User: Which surface of the target does this binder cover? The target is a type II toxin-antitoxin system HicA family toxin from bacteria, and the binder is a nanobody (VHH).
Target sequence: MPKAVEMWLWLEFLKAQGLVYIRTHASHDIYDRPDNSLLRNITVRPNKDDEVPMTHMKTSLQTLGLQMKDFTEWQKQRGKGNKKKKVVQPEKKATDSE
Starting nanobody: QVQLVESGGGLVQAGGSLRLSCAASESISSFYAVGWFRQAPGPEREFVATISLSTGRTYYRNSVKGRFTISRDNAKNTVYLQMNNMKPEDTAVYYCAARGRDRRNPDEDKVYWGQGTQVTVSS

Here is the predicted structure of the unmutated complex.
């Protein structure tokens, strides 16, 4: 049986991807990159012990350009050493202009 | 209503290139971000690329990094997706999307979608 993912762990993952709190709207916390570059904001329920629905995780991962395997690999590395955090950033180039 | 119109899709051989355009009916400076999703046969659209209109910073799906480049032309209200070294797995309907603040409800964001343009990569 796959384990349920709780909101606190999901939020840790979102922050590791560089997301920050923007505002609260309709009892949900809204997260985005600091430059407002997500095509959809990602919402987080305030109860840290709530289970994250699988469809919400998949939709949010799609918005980030990631797959479920990116979350599970991050979680694996998180478990090996709390001091050793890797940010998964598949879509960024070093320098861009236009 | 804001309208987004995609163009530049078509048939290309593997290894070839296409340039998609997304023209907006309003100034693109009114959006936070503009980008591209794609949908192959199947239920889900997948993220391809986005550009922040405040910083110019770009973000890409890992599988297109180094092959695709998103850019903008504010004077033409247009965002481009240059797709190089195309592969059969890039075959999809490509959708332009733009995110901005809803002026009528300023605490809400609004996402606008184009109708899509077909891109087919033959092997």
């Amino acid at each position: 049986m796959p384990k349920a993912v709780e909101m606190w762990l999901w939020l840790e993952f979102l922050k590791a991807q560089g997301l920050v709190y923007i505002r609260t709207h309709a009892s949900h916390d809204i997260y985005d990159r600091p430059d407002n570059s997500l095509l959809r904001n990602i919402t987080v329920r305030p109860n840290k012990d709530d289970e994250v629905p699988m469809t919400h995780m998949k939709t949010s991962l799609q918005t980030l350009g990631l797959q479920m395997k990116d979350f599970t690999e991050w979680q694996k590395q998180r478990g090996k050493g709390n001091k050793k955090k890797k940010v998964v950033q598949p879509e960024k180039k070093a320098t861009d202009s236009e | 209503q804001v309208q987004l119109v995609e163009s530049g899709g078509g048939l290309v051989q593997a290894g070839g290139s296409l340039r998609l355009s997304c023209a907006a009916s309003e100034s693109i400076s009114s959006f936070y971000a503009v980008g591209w999703f794609r949908q192959a046969p199947g239920p889900e659209r997948e993220f391809v690329a986005t550009i922040s209109l405040s910083t110019g910073r770009t973000y890409y799906r890992n599988s297109v990094k180094g092959r695709f480049t998103i850019s903008r032309d504010n004077a033409k209200n247009t965002v481009y997706l240059q797709m190089n070294n195309m592969k059969p797995e890039d075959t999809a309907v490509y959708y332009c999307a733009a995110r901005g603040r809803d002026r009528r409800n300023p605490d809400e964001d609004k996402v606008y979608w184009g109708q899509g343009t077909q891109v087919t990569v033959s092997s």

Expert: It covers a mostly polar patch built around the target's loop from Arg33 to Asn41, flanked by strand residues Arg23 and Asp32 and by Gly65. That loop mixes charge (Arg33, Asp35, Arg40), small polar residues (Asn36, Ser37) and greasy leucines (Leu38, Leu39), with exposed backbone between them. The binder's CDR2 works on Asp35 and Ser37, while Arg99 in its CDR3 reaches Asp32 and the loop's far end. Everything said here about structure or binding comes from computer prediction, not from measurement.

User: The starting design is the first incumbent, then. Take glutamate in place of Tyr59, in CDR2: keep or toss, binding-wise?

Expert: Toss; binding is predicted to worsen. In the incumbent, Tyr59 lies against the target's Arg33, Asp35 and Ser37 and hydrogen-bonds to Asp35. With glutamate, the model no longer settles on a trustworthy placement, so there are no new contacts to read. A likely reason is that glutamate brings a negative charge towards the already negative Asp35. Tyr59 stays.

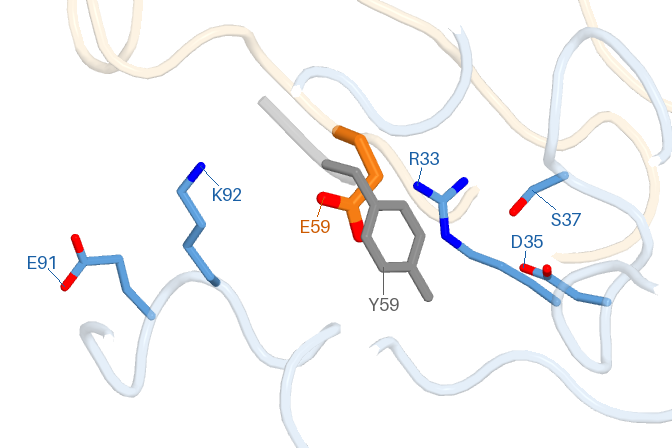
Glutamate (orange) in place of the binder's Tyr59 (gray), with target residues including Arg33, Asp35 and Ser37 in blue. Dashes in these pictures mark polar contacts in a single prediction; only those that persist from model to model count as bonds in the text.

User: Now leucine in place of Glu108, in CDR3. Which better describes this variant: a stronger binder than the incumbent, or a weaker one?

Expert: A stronger binder, by prediction, and the mutation is carried forward. Glu108 has no steady contact with the target, whereas Leu108 packs against the target's His25. That new contact may help, but so may the loss of glutamate's charge, and this variant alone can't separate the two.

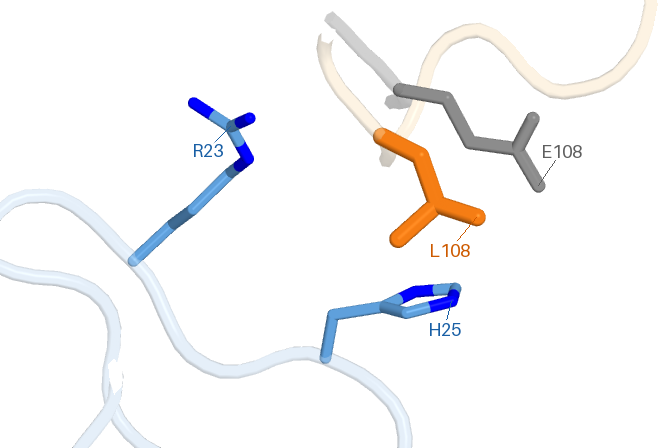
Leucine in place of the binder's Glu108, near Arg23 and His25 of the target.

User: With Leu108 in the incumbent, rate leucine in place of Ala33, in CDR1: helps, hurts, or neutral?

Expert: Hurts, and the predicted loss is large. Ala33 is a small side chain resting on the target's Ser37. Once leucine replaces it, the modelled complex has no dependable arrangement. The extra bulk probably doesn't fit where alanine sits. The incumbent keeps Ala33.

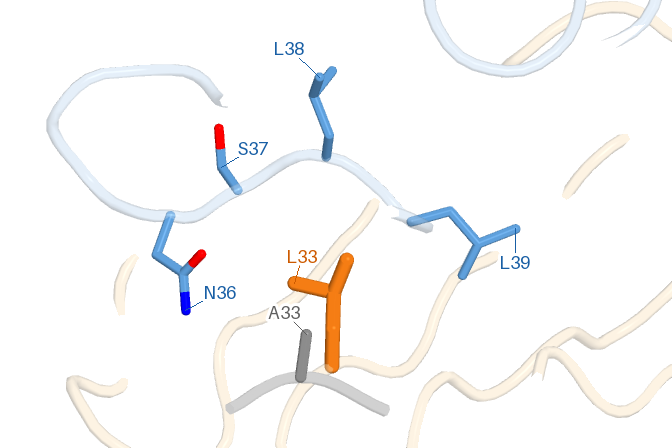
Leucine in place of the binder's Ala33, beside Asn36, Ser37, Leu38 and Leu39 of the target.

User: Methionine in place of Leu53, in CDR2: keep or toss?

Expert: Keep; binding is predicted to improve by a wide margin, and Met53 joins Leu108 in the incumbent. The contacts don't explain it. Neither Leu53 nor Met53 has a steady contact with the target, and both are hydrophobic, so the cause stays open.

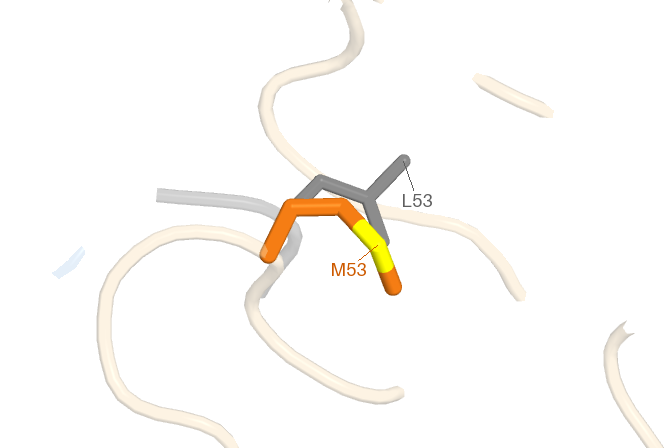
Methionine in place of the binder's Leu53, with no target residue close enough to be drawn.

User: Next, threonine in place of Val111, towards the end of CDR3. Is this variant a stronger binder than the incumbent, or a weaker one?

Expert: A stronger one, according to the model, so Thr111 is carried forward too. Val111 packs against the target's Arg40. Threonine gives that up, but its side chain hydrogen-bonds to the backbone of Leu39, something valine's hydrocarbon side chain can't do. Elsewhere the picture is mixed: the binder's Arg99 gains a hydrogen bond to Asn41, while Glu44 loses one to Gln62 and the backbone of Asp107 loses one to Arg23. The new polar contact is a plausible source of the gain.

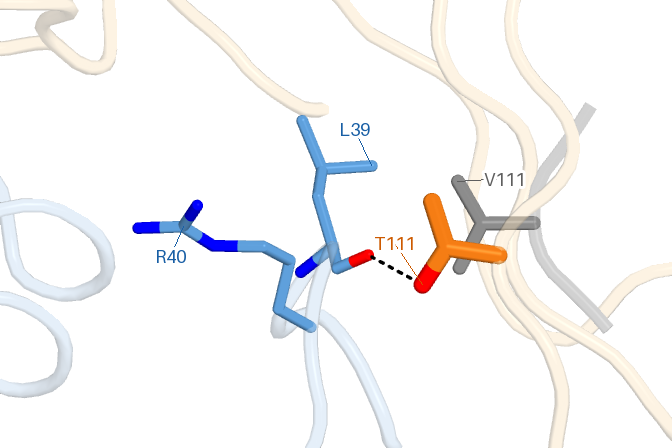
Threonine in place of the binder's Val111, with Leu39 and Arg40 of the target.

User: The incumbent now carries Leu108, Met53 and Thr111. Back at position 33, rate valine in place of alanine: helps, hurts, or neutral?

Expert: Hurts, again with a large predicted loss. Valine keeps the contact with Ser37 and adds one with Leu39, yet its neighbours pay: Phe47 loses its packing on Leu39, Thr50 on Ser37, and Ser52 on Asp35. Even this modest increase in size seems to crowd the surrounding contacts. Ala33 remains.

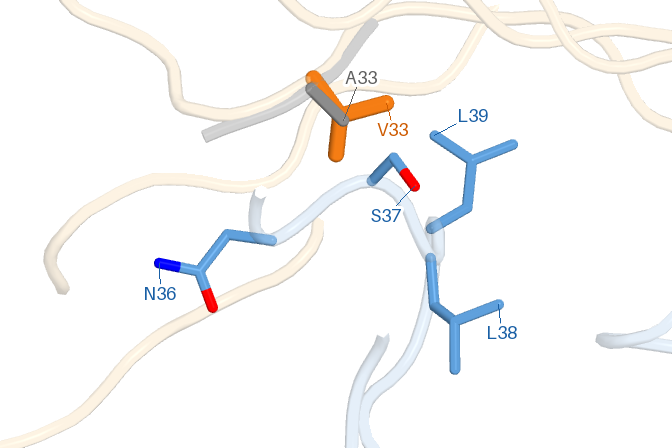
Valine in place of the binder's Ala33, beside Asn36, Ser37, Leu38 and Leu39 of the target.

User: Methionine in place of Arg99, in CDR3: keep or toss?

Expert: Either; predicted binding is about the same, and the incumbent stands. That is surprising on the contacts. Arg99 forms a salt bridge with the target's Asp32, hydrogen-bonds to Asn41 and packs on Leu38, Leu39 and Arg40. Met99 keeps only the packing on Leu39. The contacts don't show what makes up for the rest.

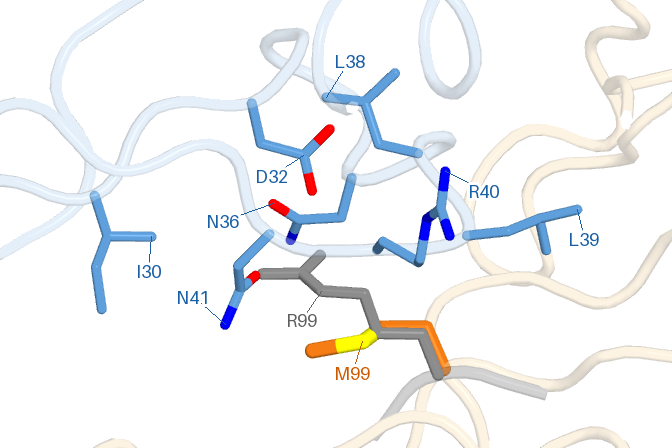
Methionine in place of the binder's Arg99, with target residues including Asp32, Leu39, Arg40 and Asn41.

User: What about glycine in place of Leu108? Is the variant stronger than the incumbent, or weaker?

Expert: Neither; it is expected to bind equivalently, and Leu108 stays. Glycine has no side chain to pack on His25 and only grazes His25 and Arg23. Meanwhile the binder's Glu44 gains packing and a hydrogen bond on Gln62, which may offset the loss. The result also suggests that the earlier gain at this position owes more to removing glutamate than to leucine itself.

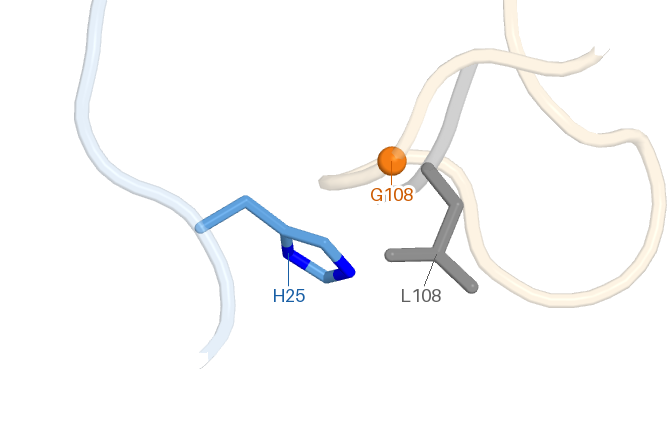
Glycine in place of the binder's Leu108, near His25 of the target.

User: Rate serine in place of Tyr59: helps, hurts, or neutral?

Expert: Hurts; binding is predicted to weaken. Serine barely reaches Arg33 and loses tyrosine's contacts with Asp35 and Ser37. Nearby, Ser52 no longer packs on Ser37 and Thr55 loses its hydrogen bond to Asp35; new packing of Glu44 on Gln62 doesn't make up for this. Serine is polar like tyrosine, but probably too small to cover the same surface. Tyr59 stays.

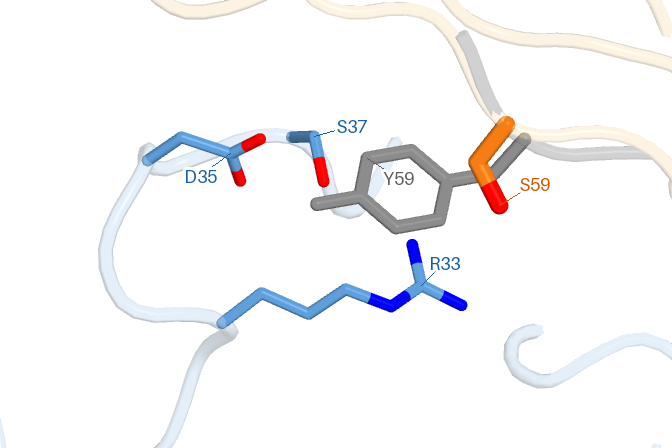
Serine in place of the binder's Tyr59, with Arg33, Asp35 and Ser37 of the target.

User: Arginine in place of Leu108: keep or toss?

Expert: Either; binding is predicted to be unaffected, so the incumbent is unchanged. Arg108 packs on His25 just as Leu108 does. The position seems to accept a long, positively charged side chain as readily as a greasy one.

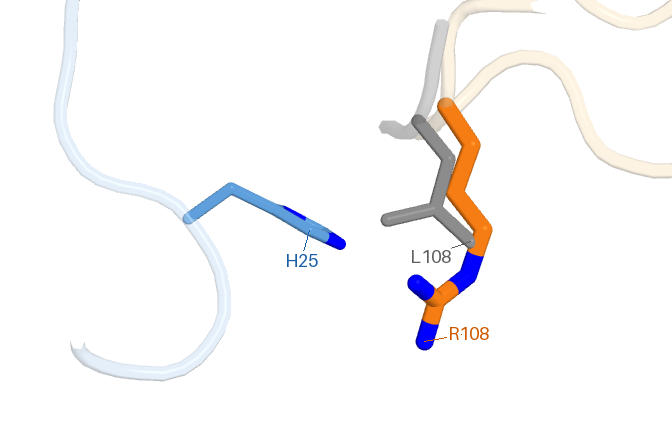
Arginine in place of the binder's Leu108, near His25 of the target.

User: Lysine in place of Gly35, in CDR1: a stronger binder than the incumbent, or a weaker one?

Expert: A much weaker one, by prediction. Gly35 only just reaches the target's Leu39, but with lysine the model loses any reliable placement of the binder. A long, charged side chain is probably too much for a spot that glycine fills with none. Gly35 stays.

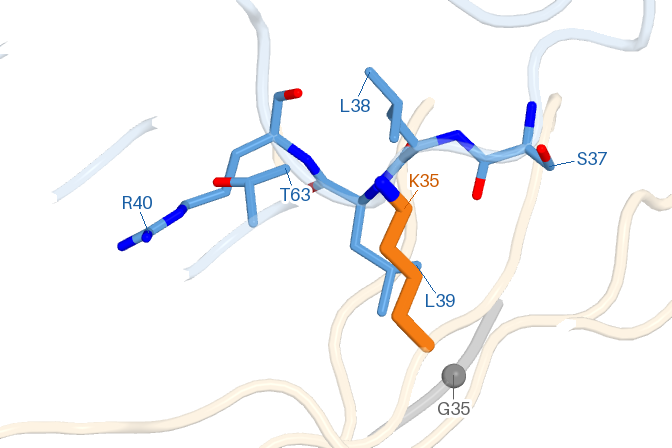
Lysine in place of the binder's Gly35, laid onto the earlier design's pose, with target residues including Ser37, Leu39 and Arg40.

User: Rate tyrosine in place of Asp109, in CDR3: helps, hurts, or neutral?

Expert: Neutral, as modelled, and Asp109 is kept. Asp109 forms a salt bridge with the target's Arg23. Tyr109 instead packs on Arg23, Ile30 and Asn41, and the binder's pose shifts. Broad aromatic packing may stand in for the lost charge pairing.

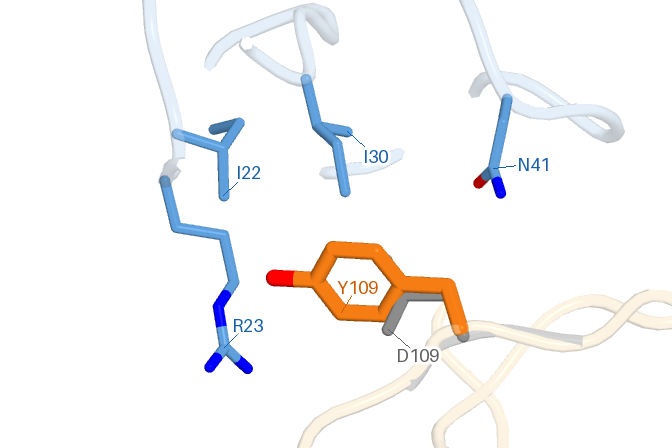
Tyrosine in place of the binder's Asp109, with the old binder laid onto the new pose and Arg23, Ile30 and Asn41 of the target among the residues shown.

User: Tryptophan in place of Tyr32, in CDR1: keep or toss?

Expert: Either; predicted binding holds level, and Tyr32 stays in the incumbent. Both side chains pack on the target's Asn36. One aromatic ring system seems to serve as well as the other here.

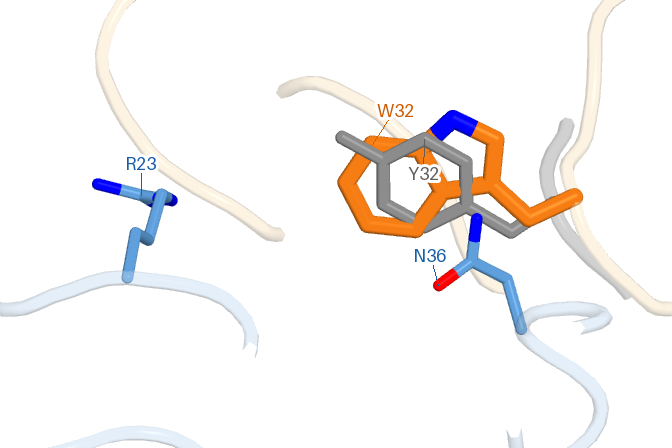
Tryptophan in place of the binder's Tyr32, with Arg23 and Asn36 of the target.

User: Proline in place of Arg101, in CDR3: is that variant stronger or weaker?

Expert: Neither; the prediction puts it level with the incumbent, which keeps Arg101. Arg101 sits close to the target's Arg23, like charge facing like. Proline removes that and makes no steady contact of its own. Glu44 gains contacts with Gln62, and the backbone of Asp107 gains a hydrogen bond to Arg23. Why these apparent benefits bring no predicted gain isn't clear from the contacts.

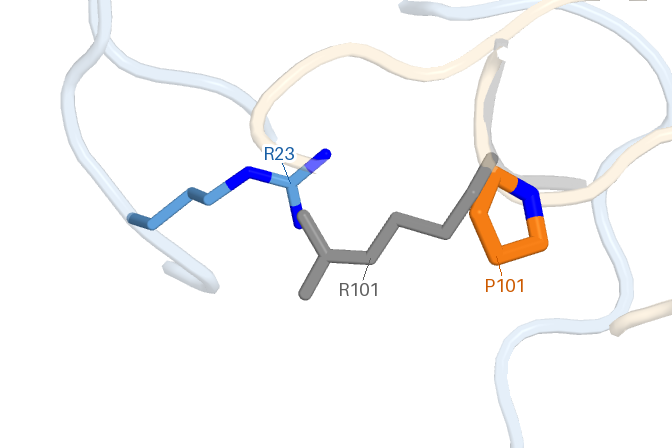
Proline in place of the binder's Arg101, near Arg23 of the target.

User: Rate alanine in place of Asp107, also in CDR3: helps, hurts, or neutral?

Expert: Neutral, by prediction; the incumbent stands. Asp107 makes only marginal contact with Arg23 and His25, and Ala107 makes none that lasts. There was probably little at this position to lose.

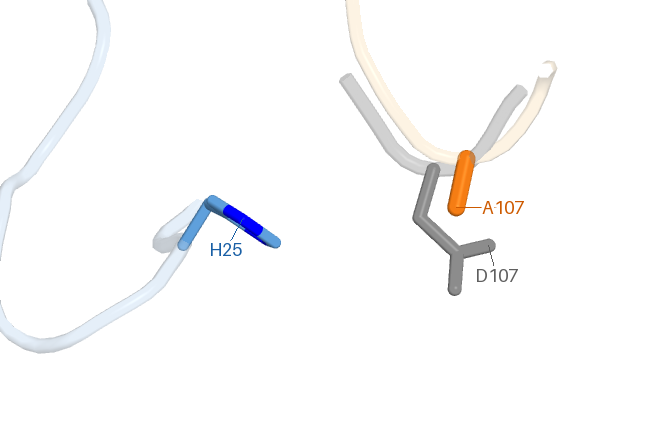
Alanine in place of the binder's Asp107, near His25 of the target.

User: Methionine in place of Thr111: keep or toss?

Expert: Toss; binding is predicted to worsen. Met111 packs on Leu39 and Arg40, but the hydrogen bond from Thr111 to the backbone of Leu39 is gone, and the binder's Trp113 loses its packing on Arg40. More hydrophobic contact doesn't appear to repay the lost polar one. Thr111 stays.

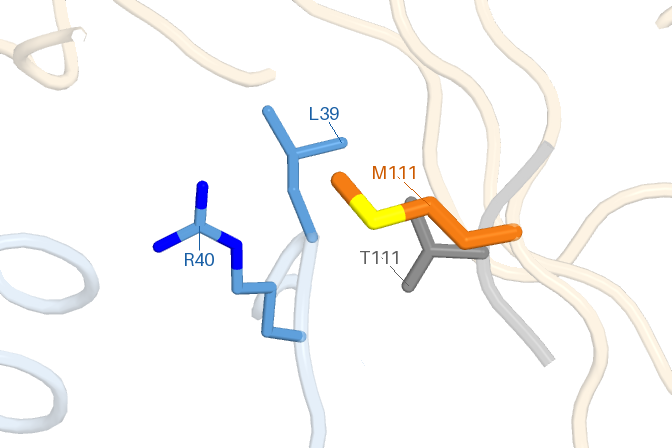
Methionine in place of the binder's Thr111, with Leu39 and Arg40 of the target.

User: And phenylalanine in place of Tyr32: a stronger binder than the incumbent, or a weaker one?

Expert: Neither; it is modelled as equivalent, and Tyr32 is retained. Phe32 still packs on Asn36, and Glu44 gains packing on Gln62. Phenylalanine is tyrosine without the hydroxyl, so that group seems dispensable here.

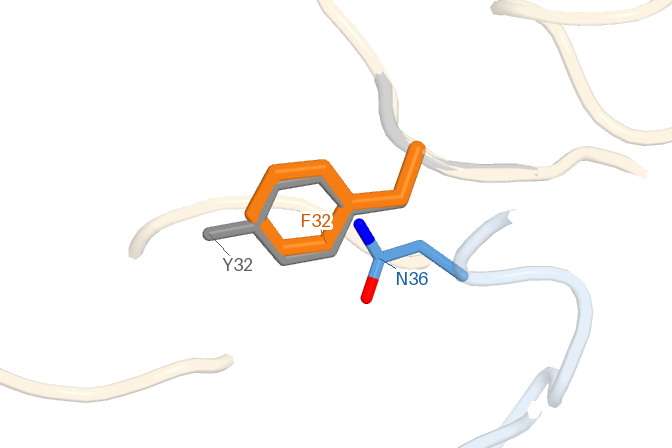
Phenylalanine in place of the binder's Tyr32, with the old binder laid onto the new pose and Asn36 of the target shown.

User: Which design finishes as the best?

Expert: The one carrying Met53, Leu108 and Thr111 together. It is predicted to bind far better than the starting design, with a confidently modelled interface.
Final nanobody: QVQLVESGGGLVQAGGSLRLSCAASESISSFYAVGWFRQAPGPEREFVATISMSTGRTYYRNSVKGRFTISRDNAKNTVYLQMNNMKPEDTAVYYCAARGRDRRNPDLDKTYWGQGTQVTVSS

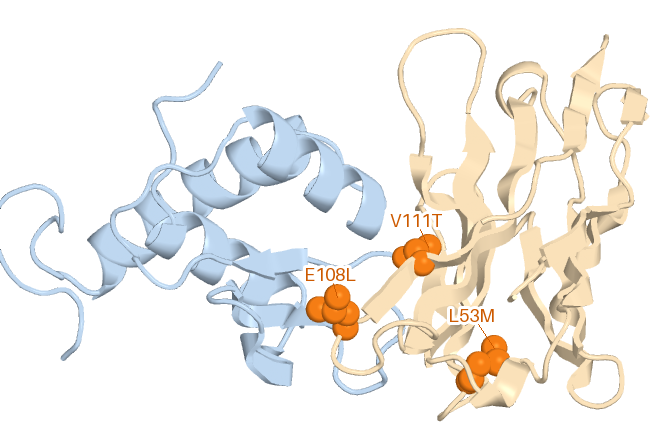
The whole final complex, target in pale blue and binder in pale orange, with the side chains that differ from the start as orange spheres.

User: So what does this target want from a binder?

Expert: The predictions favor a close fit around the target's Asp35 to Leu39 stretch. Position 59 wants tyrosine, large and polar enough to cover Arg33, Asp35 and Ser37; serine and glutamate both fare worse. Position 33 wants alanine, since valine and leucine are both heavily penalized, and position 35 favors glycine over lysine. So avoid adding bulk at either. Position 111 favors threonine, which can hydrogen-bond to the backbone of Leu39, over valine or methionine.

Position 32 accepts any of the three aromatics seen, all packing on Asn36. At 108, leucine is predicted to beat glutamate, but glycine and arginine match leucine, so avoiding glutamate looks more important than any particular replacement. Methionine at 53 is strongly favored over leucine, for reasons the contacts don't reveal.

Contacts alone can mislead: Arg99 has many, yet methionine does as well there in the predictions. Positions 101, 107 and 109 also tolerate the single replacement seen at each. Thr50, Ser52 and Thr55 make modelled contacts with Ser37, Leu39 and Asp35 that are worth preserving, though no mutation here puts those three positions to the test.